The starting design is a 63-residue minibinder with three helices and a tail, set against an N-acetyltransferase from Bacteroidota.

Target: MNASLSIRKVEKRDEPYLAAIIRAVFEEHNAPKKGTVYSDPTTDYLYDLFENADSILWVAEWNQQLVGCCGVYPTEGLPIKTAELVKFYISPNARGFGIGKQLIKKSIASAKEMGYEKLYLESMPQFSKAVDFYNRLGFKSLEKAMGNSGHTSCSIWMLLSLETLED

Starting design: MTREEMRAVLERLVEFYRETGQDRNPEVAAILRDAVENPFRDEEAFRRFLRRLGRAPSPRHAI

In silico complex, binder last:
Amino acid sequence: MNASLSIRKVEKRDEPYLAAIIRAVFEEHNAPKKGTVYSDPTTDYLYDLFENADSILWVAEWNQQLVGCCGVYPTEGLPIKTAELVKFYISPNARGFGIGKQLIKKSIASAKEMGYEKLYLESMPQFSKAVDFYNRLGFKSLEKAMGNSGHTSCSIWMLLSLETLED
Amino acid sequence: MTREEMRAVLERLVEFYRETGQDRNPEVAAILRDAVENPFRDEEAFRRFLRRLGRAPSPRHAI
Repeated sequence: MNASLSIRKVEKRDEPYLAAIIRAVFEEHNAPKKGTVYSDPTTDYLYDLFENADSILWVAEWNQQLVGCCGVYPTEGLPIKTAELVKFYISPNARGFGIGKQLIKKSIASAKEMGYEKLYLESMPQFSKAVDFYNRLGFKSLEKAMGNSGHTSCSIWMLLSLETLED
Repeated sequence: MTREEMRAVLERLVEFYRETGQDRNPEVAAILRDAVENPFRDEEAFRRFLRRLGRAPSPRHAI
């Protein structure tokens, strides 16, 4: 029984631990460091980045340790009532226990509660194993990026319609 | 955070955006220029800057 799992909103004290998780996931997958989230200084300030009413970042504590996160962000340049699913990372030792599913479902529910109608994500080929997981949640692949974001490091684009999902 | 620490983060962000070519986006360039020309008075100004920058379209997202 996984009674020690808690999913809660990000807190300021989480910032160094989230940054470490994210960078460890990049290293695990041999993902590019330069020009990515790995090297982005905002990766160290995720509480501050998500401190507003139209975004949210969920974190998972498992056995009293942070093991992952997932959130919703009101990224500019997307169609009306579309938000971005962002910062979905799980420590390797916490995978396979349904924690990622709980985090992303919490984020989807939050997007609905905030009044968004669609949820968009971008990803890199190094993380492409998650595509089947996103598909099972109802995300559909796009042939190109949504908006004008200048997509030099991402080549996977997916979209979820929240209007057709059951609560 | 001290004002010096906040300025150091800004300098790293300017360099990061230059390296990735994201400063070619006029909205990003304007946000960065404004921050360089108007030093942060306090942490709330720094947080507002981060949130403005985070909203701008960017190819740096992962997963």

All structures and binding outcomes here come from computation, not measurement.

The binder's first helix lies along target G35 to P41 and reaches Y45. Its third helix also touches target Y45, along with D48, E51 and D54, while its tail extends to strand residues including E84 and Y134. Each trial makes substitutions in the template, the best design so far.

## Trial 1

What follows from L to T at position 13, in the first helix, and P to S at position 59, in the tail?

Result: Predicted binding is reduced. T13 only grazes target P41, where leucine packed, although S59 gains a hydrogen bond to the target's G35 backbone. Neither substitution's effect is isolated.

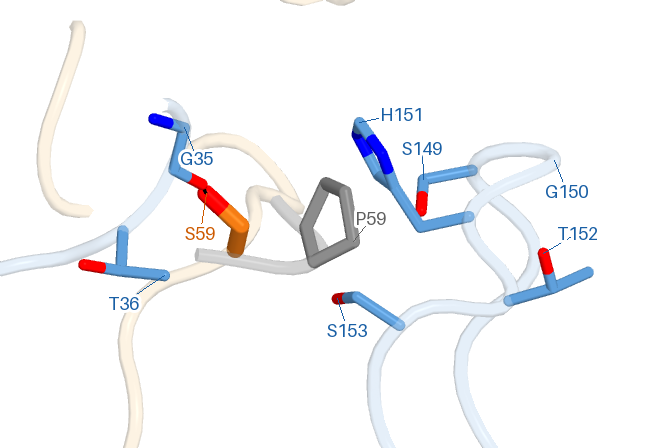
P to S at position 59 near target G35 and H151, with the old side chain gray, the new orange and target residues blue. Throughout, dashed lines are the polar contacts of just the one model drawn; the text goes by what most predictions agree on, which may be fewer bonds.

## Trial 2

How does V to I at position 9, in the first helix, fare?

Result: The variant is predicted to bind more weakly. Both residues touch target Y45, but binder F46 and L50 now lose that ring, suggesting that the extra methyl group crowds a shared patch.

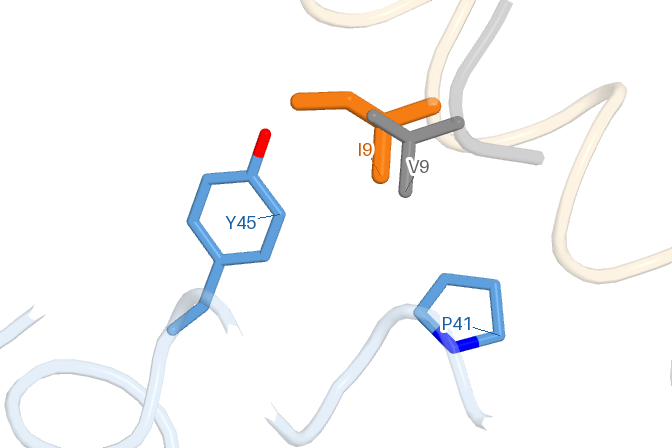
V to I at position 9, with target P41 and Y45.

## Trial 3

What does R to H at tail position 60 do?

Result: Predicted affinity increases, making this the template. Arginine only brushed the target, whereas H60 hydrogen-bonds to target D40 and, through its backbone, to K87. The compact polar ring may seat the tail better.

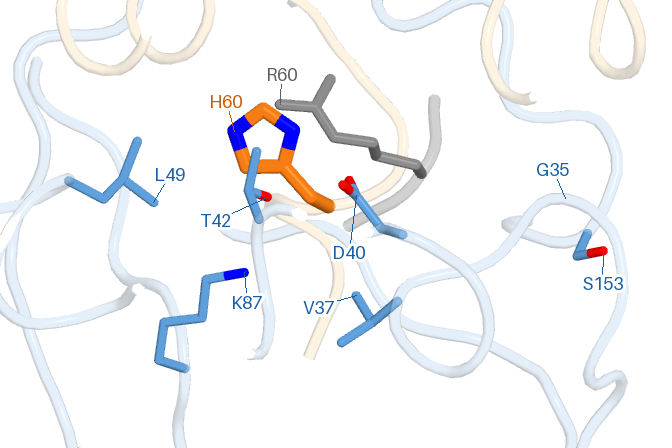
R to H at position 60, with target D40 and K87.

## Trial 4

What about H to D at tail position 61?

Result: Predicted affinity decreases. Histidine hydrogen-bonded to target T75 and E84. Aspartate gives up both for a salt bridge with target K87 and sits near the negative E84, which probably repels it in this pose.

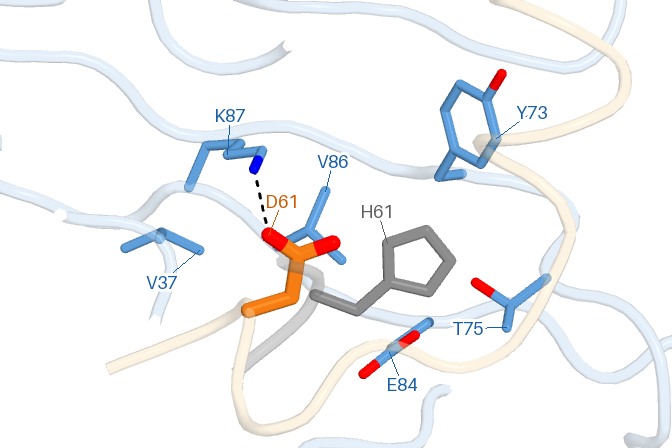
H to D at position 61, with target T75, E84 and K87.

## Trial 5

How do L to I at position 50, in the third helix, and P to R at position 59 fare?

Result: Predicted binding is improved, and both enter the template. The binder shifts: I50 keeps target Y45 and adds D48 and L49, R59 rests on target T152, and binder R47 and R51 form salt bridges with target D48. Broader packing and charge pairing may both help.

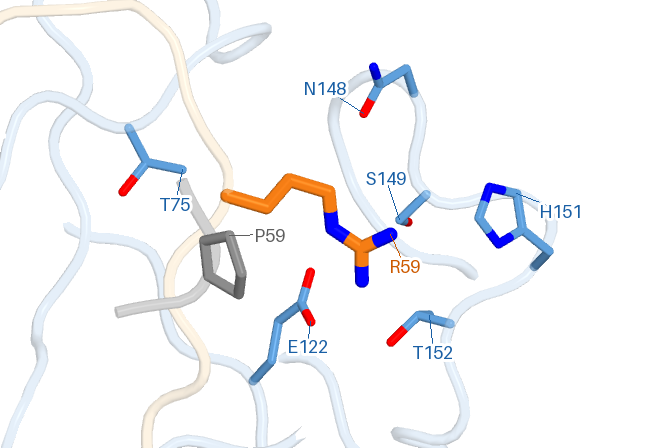
P to R at position 59 near target T152, with the old binder overlaid on the new pose.

## Trial 6

What comes of M to N at position 1, Y to G at 17, E to T at 19 and H to L at 60?

Result: Predicted affinity decreases sharply. The replaced residues had little steady target contact, and L60 gains target L49 and Y73, but binder I50 loses target Y45. Glycine at 17 may also destabilize the first helix.

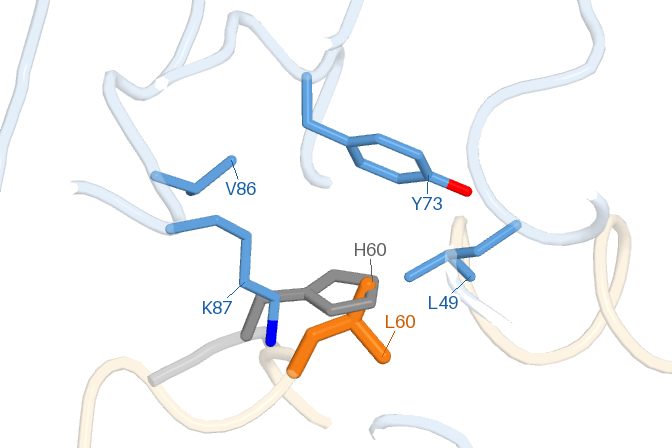
H to L at position 60, with target L49 and Y73.

## Trial 7

How do F to Y at position 16 and E to R at position 43 affect binding?

Result: Predicted binding is greatly reduced, and no reliable pose emerges. F16 covered target G35, T36 and S39 to P41, a snug site that may not accommodate a hydroxyl. Reversing the charge at 43 also removes a salt bridge with target K12.

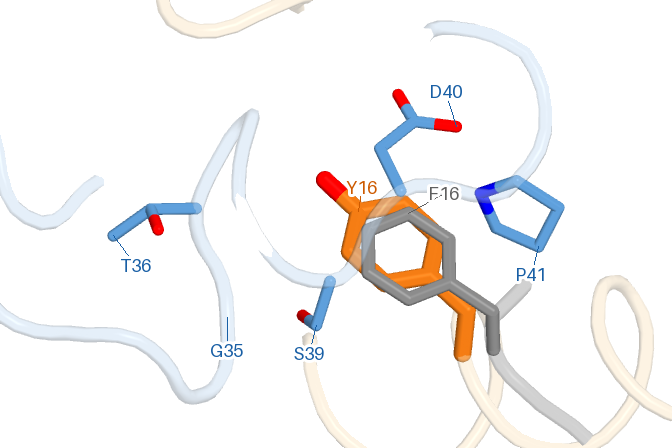
F to Y at position 16, with target G35, T36 and S39 to P41.

## Trial 8

What happens with F to R at position 16 and R to Y at position 51?

Result: The variant is predicted to bind far more weakly, and its placement is uncertain. A charged chain replaces the first helix's broadly packed ring, while the third helix loses an arginine paired with target D48 and E51. Either could be costly.

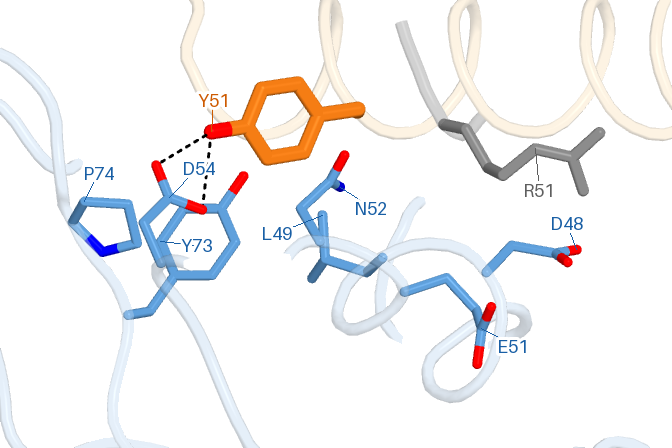
R to Y at position 51, with target D48 and E51.

## Trial 9

And F to M at position 16 with E to R at position 19?

Result: Predicted affinity drops steeply, again without a dependable pose. Flexible methionine may not replace a flat ring against target G35 to P41. Position 19 previously just grazed target K34, though an arginine there could add repulsion.

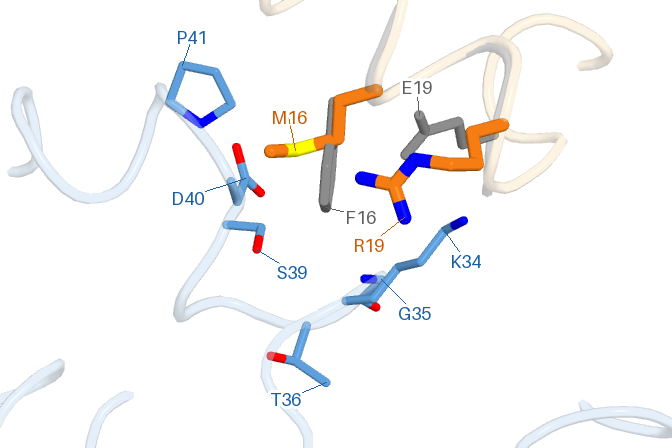
F to M at position 16 and E to R at 19, overlaid on the earlier pose near target K34 to P41.

## Trial 10

What does T to S at position 20, in the first helix, do?

Result: Predicted binding is much reduced. Threonine packed against target G35, which serine scarcely reaches, and binder R51 loses target D48. Threonine's methyl group seems to matter against glycine's exposed backbone.

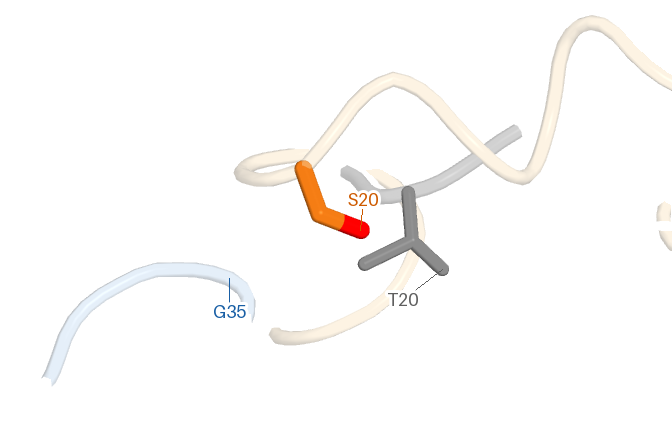
T to S at position 20, with target G35.

## Trial 11

How do E to A at position 19 and R to Q at position 59 fare?

Result: The variant is predicted to bind more weakly. Position 19 had little contact to lose. R59 packed on target T152, while the shorter, neutral glutamine only skims nearby loops, a plausible source of the decline.

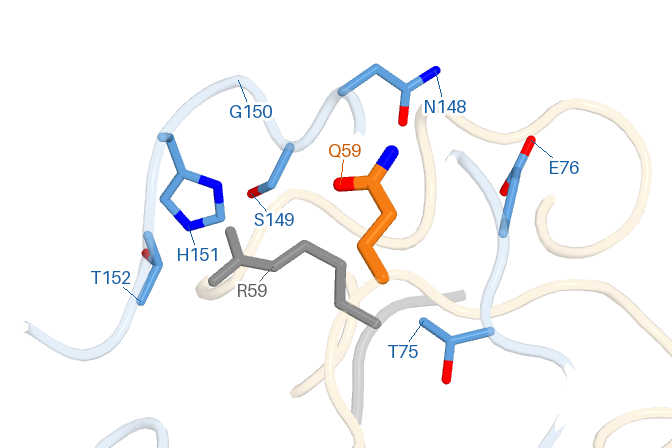
R to Q at position 59, with target N148 to T152.

## Trial 12

What follows from F to L at position 46, R to K at 51, H to F at 60 and I to T at 63?

Result: Predicted affinity decreases. In a shifted pose, L46 largely loses target Y45, K51 lacks arginine's salt bridges, and T63 leaves target F127. F60, like the histidine, makes no lasting contact. Several losses may add up.

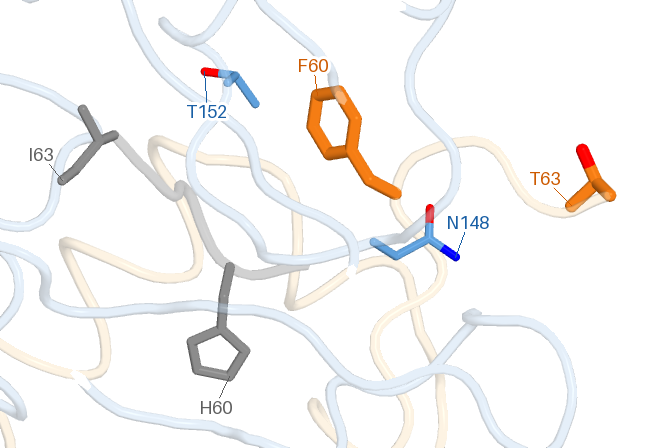
I to T at position 63 and H to F at 60 near target N148 and T152, with the old binder overlaid on the new pose.

## Trial 13

What does R to Y at position 51 do alone?

Result: Predicted binding is greatly reduced. Tyrosine trades salt bridges with target D48 and E51 for contacts with N52 and Y73. The binder shifts and its I50 leaves target Y45, suggesting that arginine positions the third helix on this acidic surface.

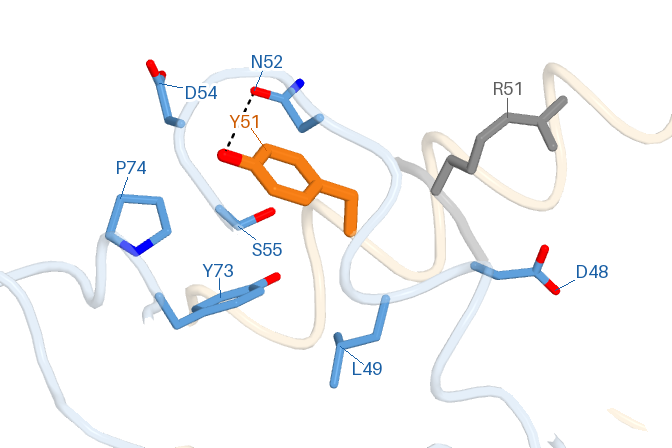
R to Y at position 51, with target D48, N52 and Y73.

## Trial 14

How about L to Y at position 13 with R to Q at position 59?

Result: Predicted affinity decreases. Y13 keeps target P41 and adds hydrogen bonds to T42, but Q59 loses target T152. The pose also moves, breaking both binder salt bridges to target D48, and the new bonds apparently do not compensate.

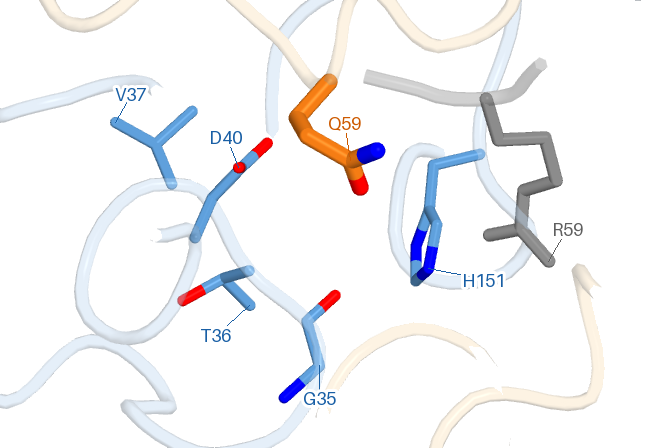
R to Q at position 59 near target V37, D40 and H151, with the old binder overlaid on the new pose.

## Trial 15

What comes of E to A at position 27, R to A at 33, P to R at 57 and S to T at 58?

Result: The variant is predicted to bind more tightly and becomes the template. Positions 27 and 33, in the second helix, remain without steady contact. In the tail, R57 leaves proline's spot on target E76 to pair with D40 and hydrogen-bond to T42, while T58 packs on target E76 and N148. These gains plausibly outweigh binder R51's lost bridge to target D48.

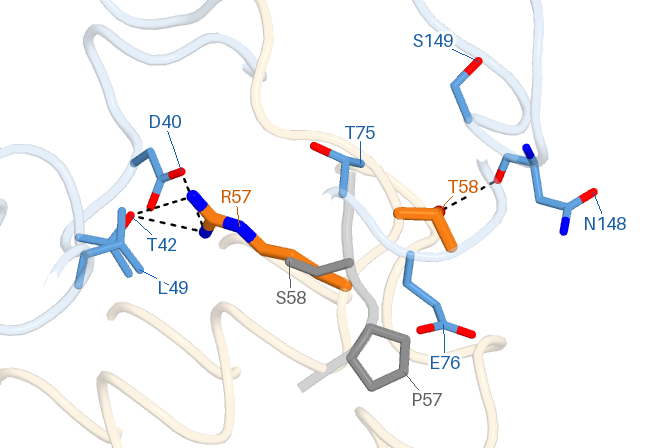
P to R at position 57 and S to T at 58, with target D40, T42, E76 and N148.

## Trial 16

How do L to A at position 13 and H to D at position 61 fare?

Result: Predicted binding is essentially unchanged, so the template stays. A13 nearly loses target P41. H61 was only loosely engaged in this template, whereas D61 packs on target V86 and forms a salt bridge with K87. Loss and gain may cancel.

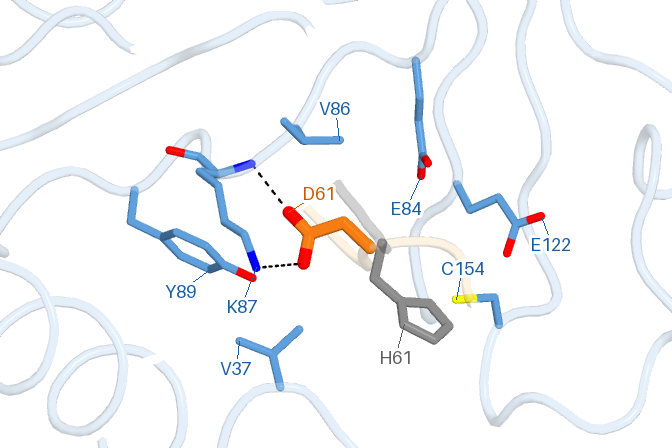
H to D at position 61, with target E84, V86 and K87.

## Trial 17

What about Y to F at position 17 with H to D at position 61?

Result: Predicted affinity increases, and both are carried forward. Position 17 loses only a faint touch on target T42. D61 nestles among target V37, V86, K87 and Y89, hydrogen-bonding to Y89 and the K87 backbone. Unlike in trial 4, it displaces no histidine hydrogen bonds, which may explain the difference, though F17 could contribute.

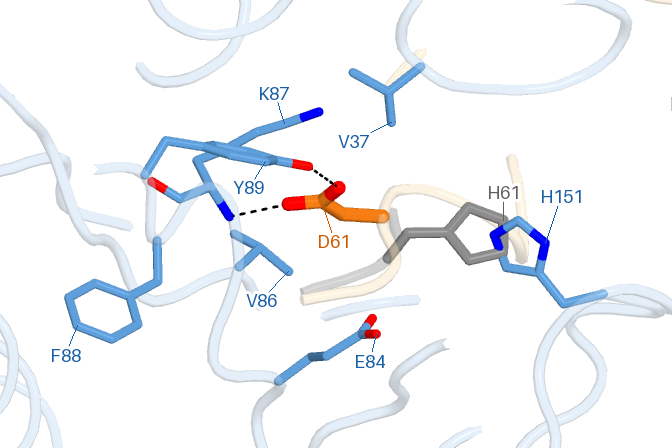
H to D at position 61, with target V37, V86, K87 and Y89.

## Trial 18

What happens with T to R at position 58 and H to I at position 60?

Result: Predicted binding is reduced. R58 loses threonine's hold on target E76 and N148, and I60 gives up histidine's packing on target Y73 and T75. Binder D61 also loses its bond to target K87, suggesting a loosened tail.

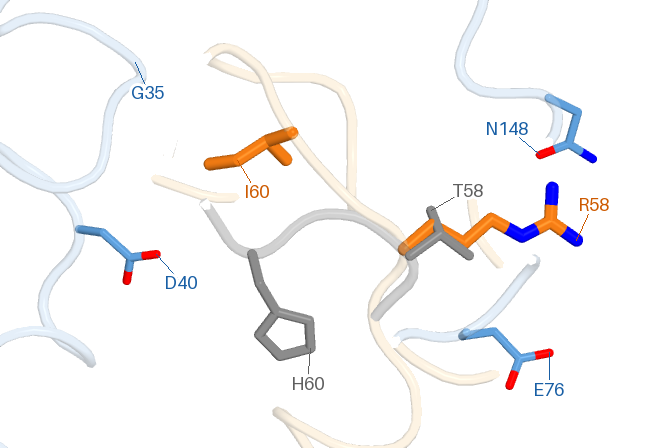
T to R at position 58 and H to I at 60 near target D40, E76 and N148, with the old binder overlaid on the new pose.

## What the target wants

The best design comes from trial 17. It has a confidently modelled interface and is predicted to bind far more tightly than the start.

Final design: MTREEMRAVLERLVEFFRETGQDRNPAVAAILADAVENPFRDEEAFRRFIRRLGRARTRHDAI

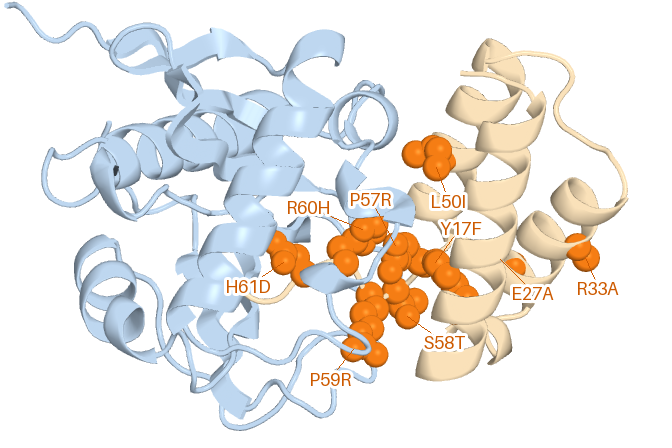
The final complex, with the target pale blue, the binder pale orange and side chains that differ from the start as orange spheres.

The predictions favor close, largely nonpolar packing on two patches: binder L13, F16 and T20 along target G35 to P41, and binder V9, F46 and I50 around target Y45. Charged and polar groups suit the surroundings, with arginines at binder positions 51, 55 and 57 facing target E51, D54 and D40. The rest of the tail does best with T58, R59, H60 and, in the later templates, D61, ending with hydrophobic I63 among target L85, F88, L121 and Y134. Many of these preferences rest on combined substitutions.

The predictions argue against isoleucine at 9, serine at 20 and tyrosine at 51, each unfavorable alone. Replacing F16, or placing glutamine at 59 or a hydrophobic residue at 60, also looks risky, although these were tried only alongside other changes.